Student: How does a nanobody grip a site where greasy helical side chains sit beside prolines, exposed loop backbone and scattered charges? The target is a bacterial DsrE family protein.

Its sequence: MKKVAIFVHAGENELGRAVHGLLYAQEIHEAGGEVKLIFDGQGTLWIPRFEDPSHPMNPLYKKVKDLGVIEACEYCAGAFGAKEDIQKASIASVNEYEGHASIAKLISEDYQIITL

The starting nanobody: EVQLLESGGGEVQPGGSLRLSCAASGSTLEGHFLSWYRQAPGKQREWVSTILDARRIYYAESVKGRFTISRDNAKNTLYLQMSSLRAEDTAVYYCARFDLYNSTGGGDKSYWGQGTLVTVKP

Backbone model:
């Protein structure tokens, strides 16, 4: 089964793209694949939005979170003011390339890359 | 223009049942994800249930096992079947449609009904 890394850059007006990040991660994991769902850029703001229990996608988000596959870019989380919220949510921050997630490392580890 | 109209609210005894309906006009409900919310007097609006598709149906813990969300695409209607009703279920119930993509122009859109009152009496 394939290894897939999904980067979510979608802005606040692109709920469908953020939700499809969750859906793809869930499907790949259920099919026995190895998946990382990485919130990056302004997409790091989806973590505090989805953590809100009143958000209609909170239940889907929580199911995907419980799979242990969600990560966030540390630099971008700081830049968009999401760092504390991501830490409170116990979401892993990644900083492997100058404070960012390392796409080259993922490619070298045979991950297929999806960007949203 | 999309309009959502809730109906089916009313007074019911504890342990009773009600079926709420949310009829849509101006656009189909098919292909969109749909939710019920409720708001008791003096409280914040709270999420009750969401249906994305036949496989992805979610409920708030407080209603799980007692409420069933469904849709009838032929009638363009969302439903909430409520059973084993309790006093704490007393609220105005709202249906909502959330567009995942900009299918009608502009950014993300949500559409809300005006609400239907459910009162659970002793």
């Amino acid at each position: 089964m394939k290894k897939v890394a999904i980067f979510v850059h979608a802005g606040e007006n692109e709920l469908g793209r953020a939700v499809h990040g969750l859906l793809y991660a869930q499907e790949i994991h259920e099919a026995g694949g190895e998946v990382k769902l990485i919130f990056d850029g302004q997409g790091t703001l989806w973590i505090p939005r989805f953590e809100d229990p009143s958000h209609p996608m909170n239940p889907l988000y929580k199911k995907v979170k419980d799979l242990g596959v969600i990560e966030a870019c540390e630099y971008c989380a700081g830049a968009f003011g999401a760092k504390e919220d991501i830490q409170k949510a116990s979401i892993a921050s990644v900083n492997e390339y100058e404070g960012h997630a390392s796409i080259a490392k993922l490619i070298s580890e045979d991950y297929q890359i999806i960007t949203l | 223009e999309v309009q959502l109209l809730e109906s089916g609210g009313g007074e019911v005894q504890p342990g009773g049942s009600l079926r709420l309906s949310c009829a849509a006009s101006g656009s189909t409900l098919e292909g969109h994800f749909l939710s019920w919310y409720r708001q008791a007097p003096g409280k914040q609006r709270e999420w009750v249930s969401t249906i994305l598709d036949a496989r992805r149906i979610y409920y708030a813990e407080s209603v799980k096992g007692r409420f069933t969300i469904s849709r009838d695409n032929a009638k363009n209607t969302l439903y909430l079947q409520m059973s084993s009703l309790r006093a704490e279920d007393t609220a105005v119930y709202y249906c909502a449609r959330f567009d995942l993509y900009n299918s009608t122009g502009g950014g993300d859109k949500s559409y809300w009904g005006q609400g239907t009152l459910v009162t659970v009496k002793p």

Tutor: It has to cover the nonpolar surface while giving partners to the polar groups it buries. Every structure and outcome here is a computed prediction, with nothing measured in a lab. Numbering runs sequentially along each chain and follows no antibody scheme.

Student: Do the binder changes R to I at position 55 and Y to T at position 101 impair binding?

Tutor: Yes, predicted binding is greatly impaired. In the start, R55 in CDR2 forms a salt bridge with target E30, while Y101 in CDR3 packs against and hydrogen-bonds to target G16 and H20. The variant has no reliable placement, and neither change can be blamed alone.

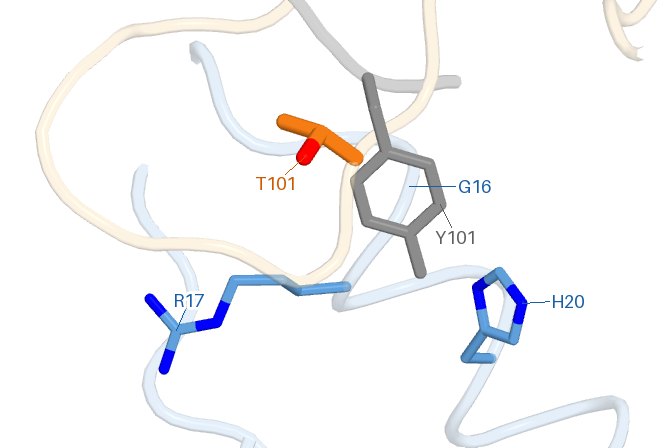
Y to T at position 101, with the old side chain gray, the new one orange, and target G16, R17 and H20 blue. Dashes in these pictures mark polar contacts in a single prediction; only those that persist from model to model count as bonds in the text.

Student: Would Y to H at position 101 alone compromise the hold?

Tutor: Yes, it is expected to weaken severely. No dependable pose emerges. Histidine is smaller and more polar than tyrosine, and presumably cannot replace it against target G16 and H20.

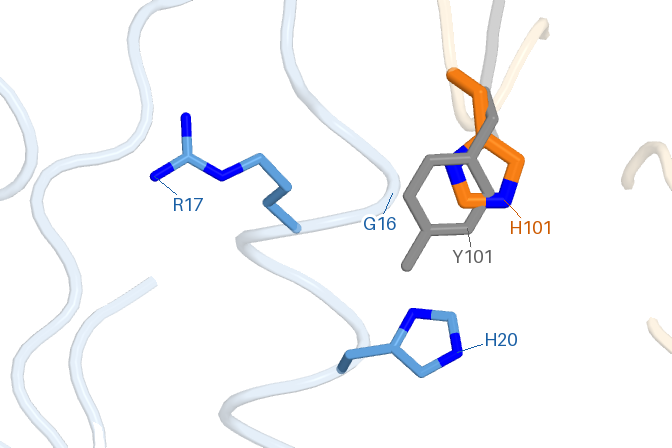
Y to H at position 101, beside target G16, R17 and H20.

Student: Is binding lost with D to E at position 108?

Tutor: No, predicted binding is gained, and this becomes the working design. D108 in CDR3 only grazes target E12 and L15. Glutamate, one methylene longer, apparently carries the same charge within reach of partners: it forms a salt bridge with target R49, hydrogen-bonds to H55, and rests against L15 and H55.

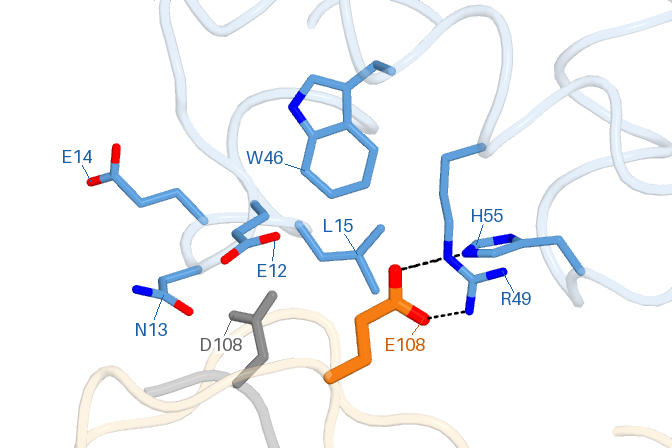
D to E at position 108, among target E12, L15, R49 and H55.

Student: Is the interaction likely to be reinforced by Y to R at position 101?

Tutor: No, it is predicted to be badly undermined. Y101 lies against target G16 and H20 and hydrogen-bonds to the latter. A flexible, charged arginine may suit that spot poorly, though the pose is too uncertain to show how.

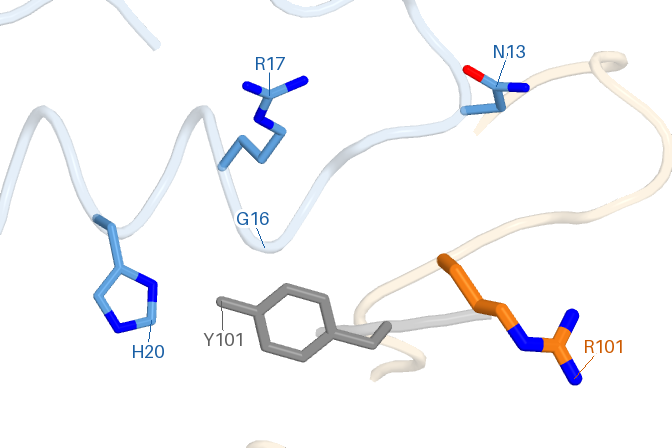
Y to R at position 101, near target N13, G16, R17 and H20.

Student: Does L to Y at position 100 improve affinity?

Tutor: No, predicted affinity drops sharply. L100 in CDR3 nestles against target L15, G16 and V19, with a backbone hydrogen bond to G16. The variant cannot be placed reliably; perhaps tyrosine's hydroxyl finds no partner on this nonpolar patch.

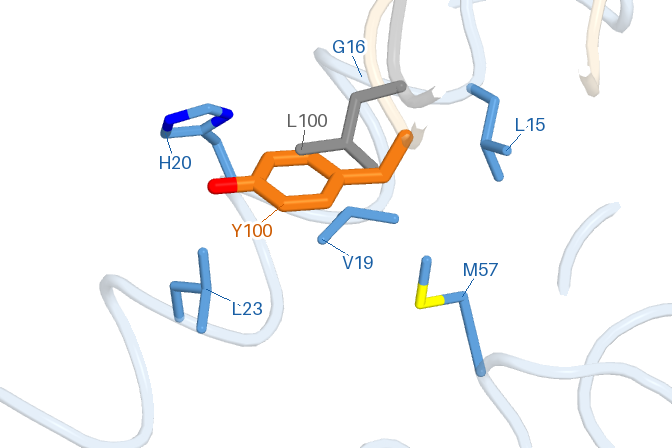
L to Y at position 100, facing target L15, G16, V19 and H20.

Student: Does the variant with R to F at position 56 and E to D at position 108 show enhanced affinity over the working design?

Tutor: No, computed affinity is greatly diminished, with no trustworthy pose. R56 in CDR2 leans on target L23 and hydrogen-bonds to Q26, a bond phenylalanine's side chain cannot make. Aspartate also shortens the reach toward target R49 and H55, so either change could contribute.

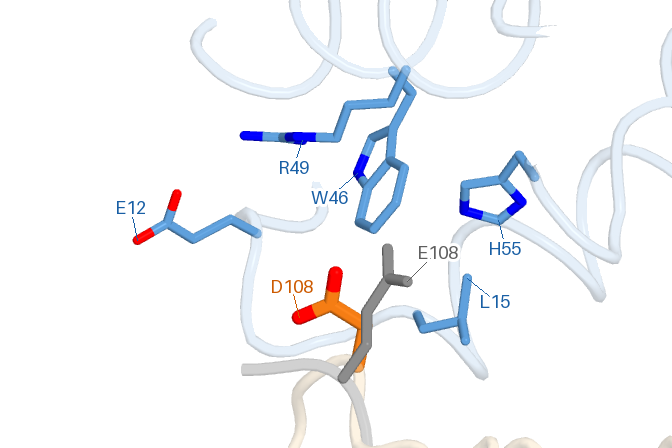
E to D at position 108, near target L15, W46, R49 and H55.

Student: Do R to N at position 56 and F to H at position 98 impair binding?

Tutor: No, predicted binding improves greatly, and both enter the working design. N56 keeps the hydrogen bond to target Q26 but gives up L23, while H98 in CDR3 sits on target P56 as phenylalanine does. These contacts don't explain the gain, and the credit stays with the pair.

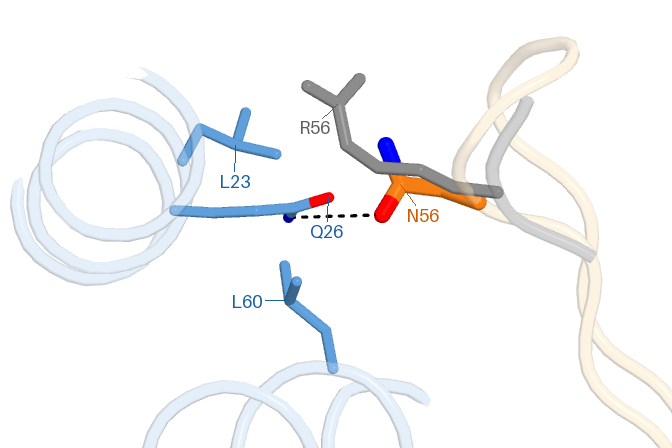
R to N at position 56, beside target L23, Q26 and L60.

Student: Would T to R at position 50 compromise the hold?

Tutor: Yes, the modelled hold is far weaker. T50 in CDR2 hydrogen-bonds to the backbone of target P56. A long arginine probably crowds that close approach, though no credible pose confirms it.

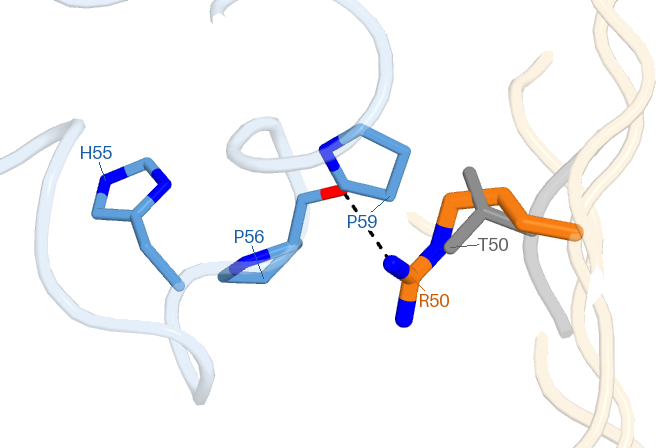
T to R at position 50, near target H55, P56 and P59.

Student: Is binding lost when T to R at position 50 comes with G to Q at position 106?

Tutor: Yes, predicted binding declines steeply, again without a settled pose. G106 in CDR3 merely brushes target N13. Arginine at 50 causes a large loss by itself, and glutamine offers no rescue.

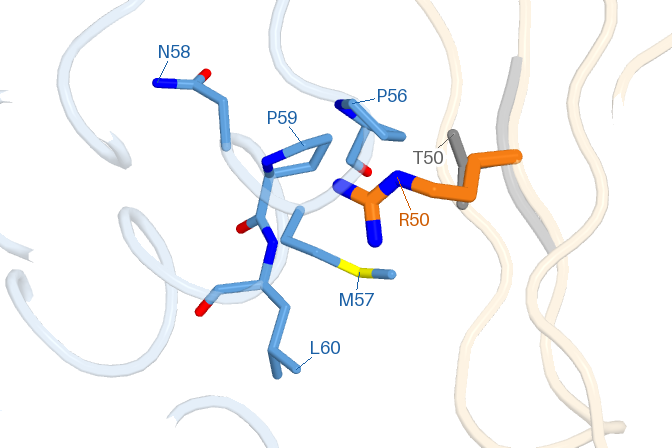
T to R at position 50, with the variant laid onto the earlier design's pose by target P56, M57 and P59.

Student: Is the interaction likely to be reinforced by H to W at position 98?

Tutor: Yes, it is predicted to be reinforced, and W98 joins the working design. It still rests on target P56, but elsewhere binder F33 gains contact with target L15, binder Y101 with target N13, and binder E108 packs against target R49. Binder G107 loses a backbone hydrogen bond to target N13. The larger ring may help seat the neighbouring loops.

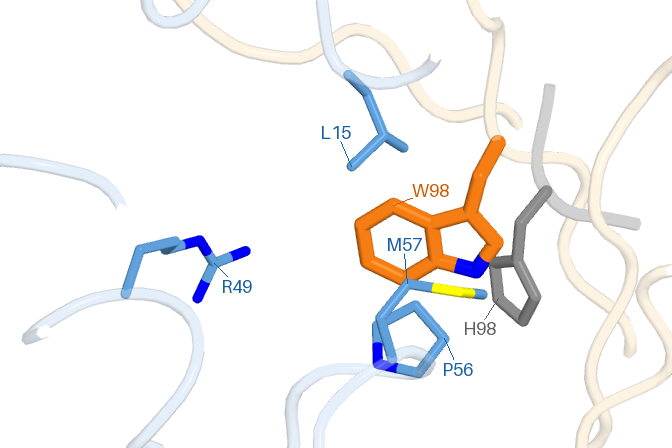
H to W at position 98, among target L15, R49, P56 and M57.

Student: Does L to W at position 100 improve affinity?

Tutor: No, predicted affinity is steady, so leucine stays. Both residues form backbone hydrogen bonds with target L15 and G16. Tryptophan adds contact with target V19 and H20, but binder F33 trades target V19 for P56, and binder L52 leaves target M57, perhaps cancelling the benefit. Size alone therefore seems not to explain tyrosine's result on the earlier design.

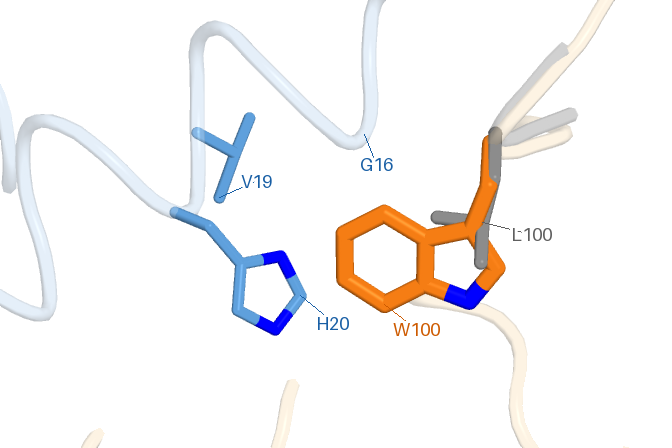
L to W at position 100, facing target G16, V19 and H20.

Student: Does the variant with Y to L at position 101 show enhanced affinity?

Tutor: No, computed affinity is comparable, and tyrosine stays. Y101 now lies against target N13 and E14, which leucine scarcely reaches. Leucine may serve better than the polar replacements, or this position may matter less now that it has left target G16 and H20.

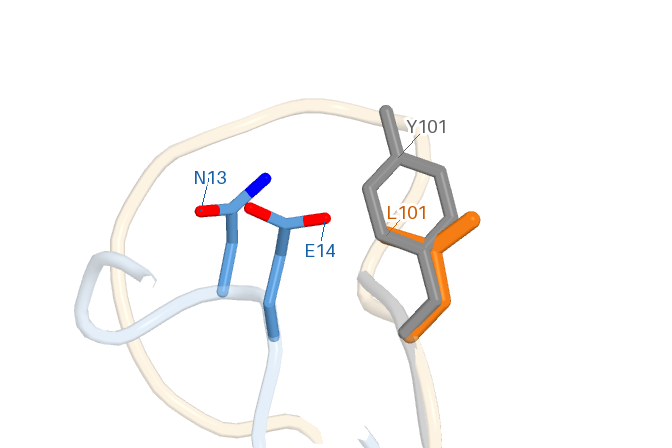
Y to L at position 101, beside target N13 and E14.

Student: Does G to N at position 106 impair binding?

Tutor: No, predicted binding is left intact. Glycine skims target E12 and N13, whereas asparagine forms a backbone hydrogen bond with N13. The extra bond brings no evident benefit, and the change is not kept.

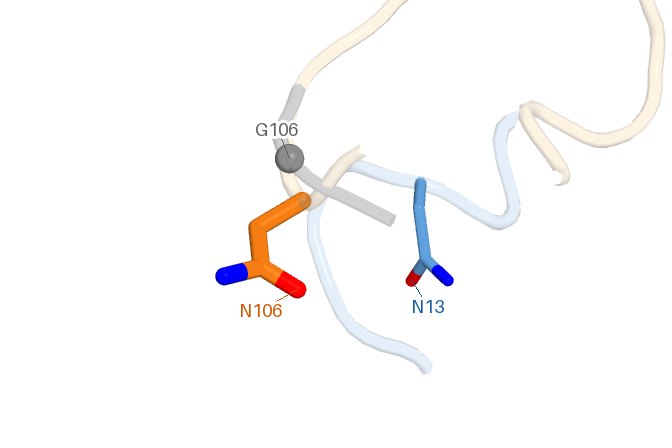
G to N at position 106, next to target N13.

Student: Would S to G at position 35 with E to D at position 108 compromise the hold?

Tutor: Yes, the predicted hold loosens greatly. Position 35 in CDR1 loses its faint touch on target P56. D108 retains the salt bridge to target R49 and the hydrogen bond to H55, but lacks glutamate's packing on target W46 and backbone bond with E12. Binder Y101 also leaves target N13 and E14. Reach may matter beyond charge, though the changes are not separated.

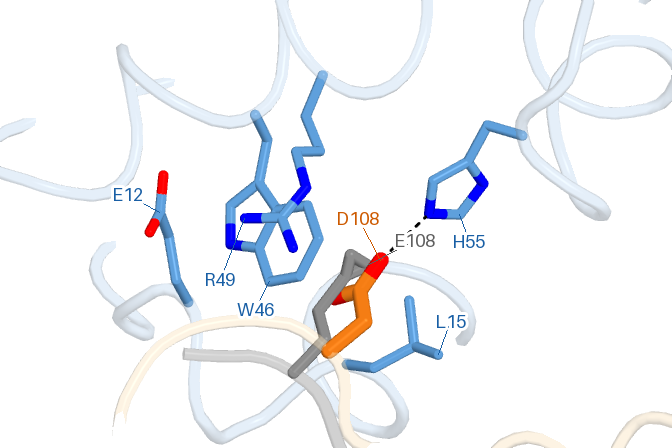
E to D at position 108, among target E12, W46, R49 and H55.

Student: Is binding lost with L to T at position 100 and G to H at position 107?

Tutor: No, it is predicted to be preserved, though neither change is carried forward. T100 keeps the backbone bonds to target L15 and G16, and H107 in CDR3 adds a hydrogen bond to target E12. In this design, position 100 seems to work largely through its backbone.

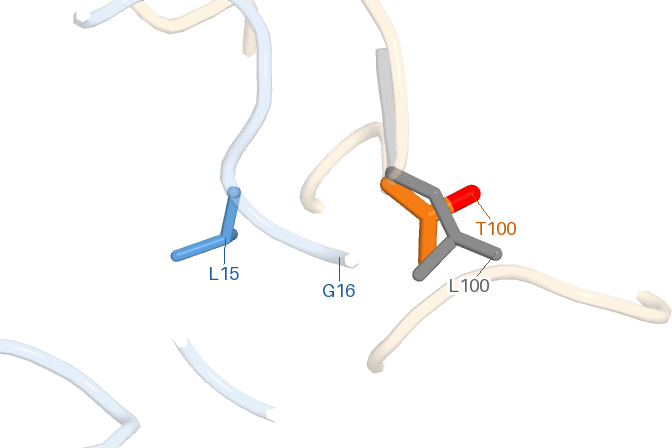
L to T at position 100, against target L15 and G16.

Student: Is the interaction likely to be reinforced by N to R at position 56 and N to G at position 102?

Tutor: No, it is expected to be undermined. R56 lies on target L23, which N56 only grazes. In CDR3, G102 keeps the backbone bond with target N13 but loses asparagine's packing there, and binder Y101 loses that contact too. Thinner cover of N13 is a plausible cause, but arginine may share the blame.

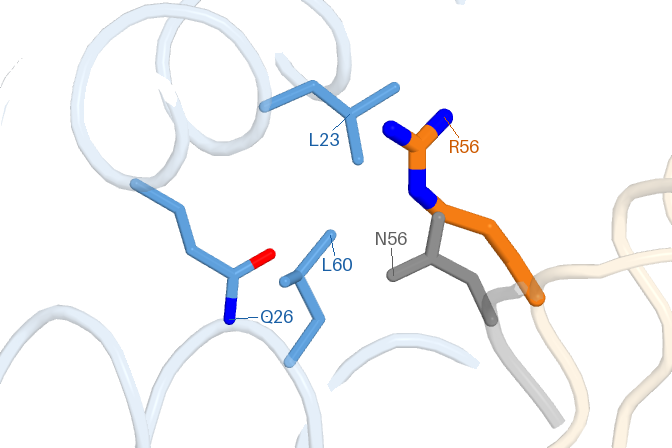
N to R at position 56, near target L23, Q26 and L60.

Student: Does F to M at position 33 improve affinity?

Tutor: No, modelled affinity is steady, and phenylalanine remains. F33 in CDR1 covers target L15, G16, V19 and M57, while methionine covers L15, P56 and M57. Binder Y58 picks up target M57 as binder L52 releases it. Either hydrophobic side chain appears to suit this greasy patch.

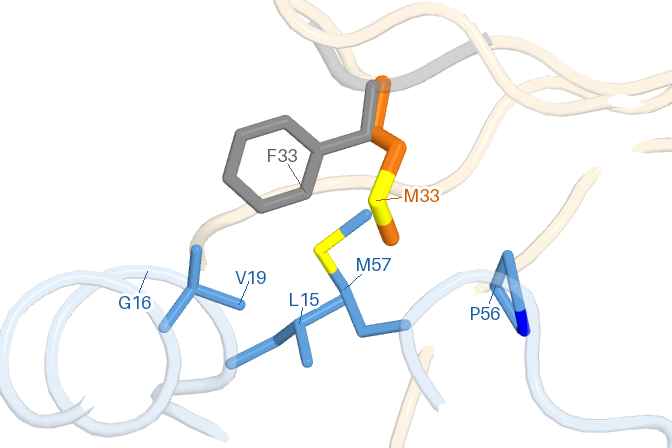
F to M at position 33, among target L15, G16, V19, P56 and M57.

Student: Does the variant with G to L at position 107 show enhanced affinity?

Tutor: No, predicted affinity is greatly diminished. Glycine lightly touches target E12 and N13, while leucine finds no lasting partner. Binder Y101 loses target N13 and E14, and binder L52 loses target M57. Since histidine is tolerated here in a paired variant, the trouble may be a greasy side chain beside a polar loop, more than bulk.

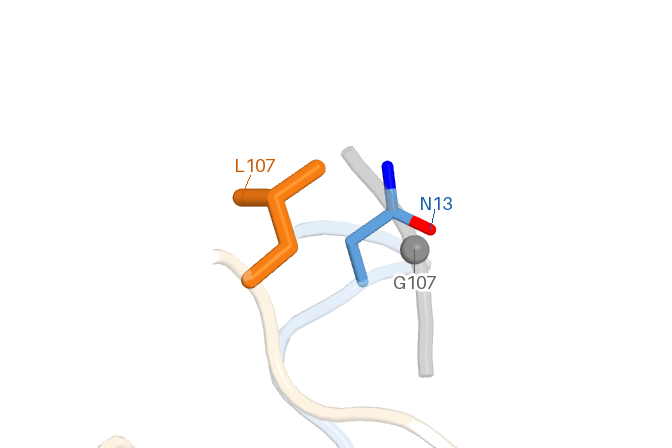
G to L at position 107, with the old binder laid onto the new pose near target N13.

Student: Do W to Y at position 98 and N to G at position 102 impair binding?

Tutor: Yes, predicted binding is severely impaired. Y98 keeps target P56 and adds L15, but G102 loses the backbone bond and packing with target N13. Binder L100 loses its bond to target L15, and binder Y101 slips off target N13 and E14. CDR3 seems to loosen, through either change or both.

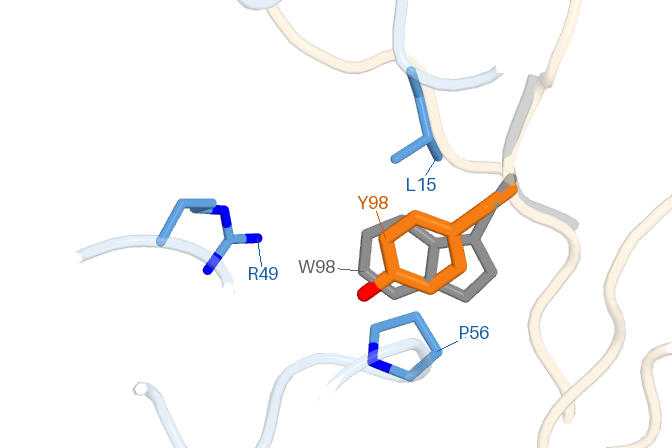
W to Y at position 98, near target L15, R49 and P56.

Student: Which design ranks best overall?

Tutor: The one carrying N56, W98 and E108, which has a confidently modelled interface and is predicted to bind far better than the start.

Its sequence: EVQLLESGGGEVQPGGSLRLSCAASGSTLEGHFLSWYRQAPGKQREWVSTILDARNIYYAESVKGRFTISRDNAKNTLYLQMSSLRAEDTAVYYCARWDLYNSTGGGEKSYWGQGTLVTVKP

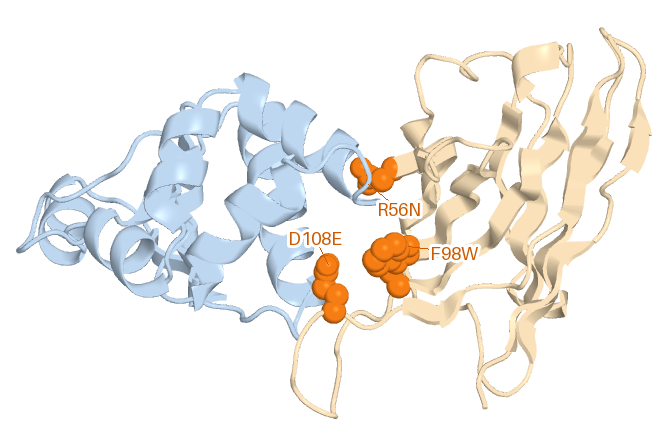
The whole final complex, with the target pale blue, the binder pale orange and side chains differing from the start as orange spheres.

Student: What does this target want from a binder?

Tutor: The predictions favor hydrophobic cover over target L15, V19, P56, M57, P59 and L60. The binder supplies it with tryptophan at 98, phenylalanine or methionine at 33, and W47, L52 and Y58. They also favor glutamate over aspartate at 108, reaching target W46, R49 and H55, and a small polar threonine at 50, which like binder Y37 bonds to target backbone. Asparagine looks preferable at 56 and 102, though only from paired changes. The backbone of binder positions 100, 102 and 108 pairs with that of target E12, N13, L15 and G16.

They disfavor arginine at 50, leucine at 107 and, at least in the earlier designs, tyrosine at 100 or threonine, histidine or arginine at 101. An added contact often brings no predicted gain, so the favored designs are those that keep the nonpolar patch covered and CDR3 seated along the target's backbone.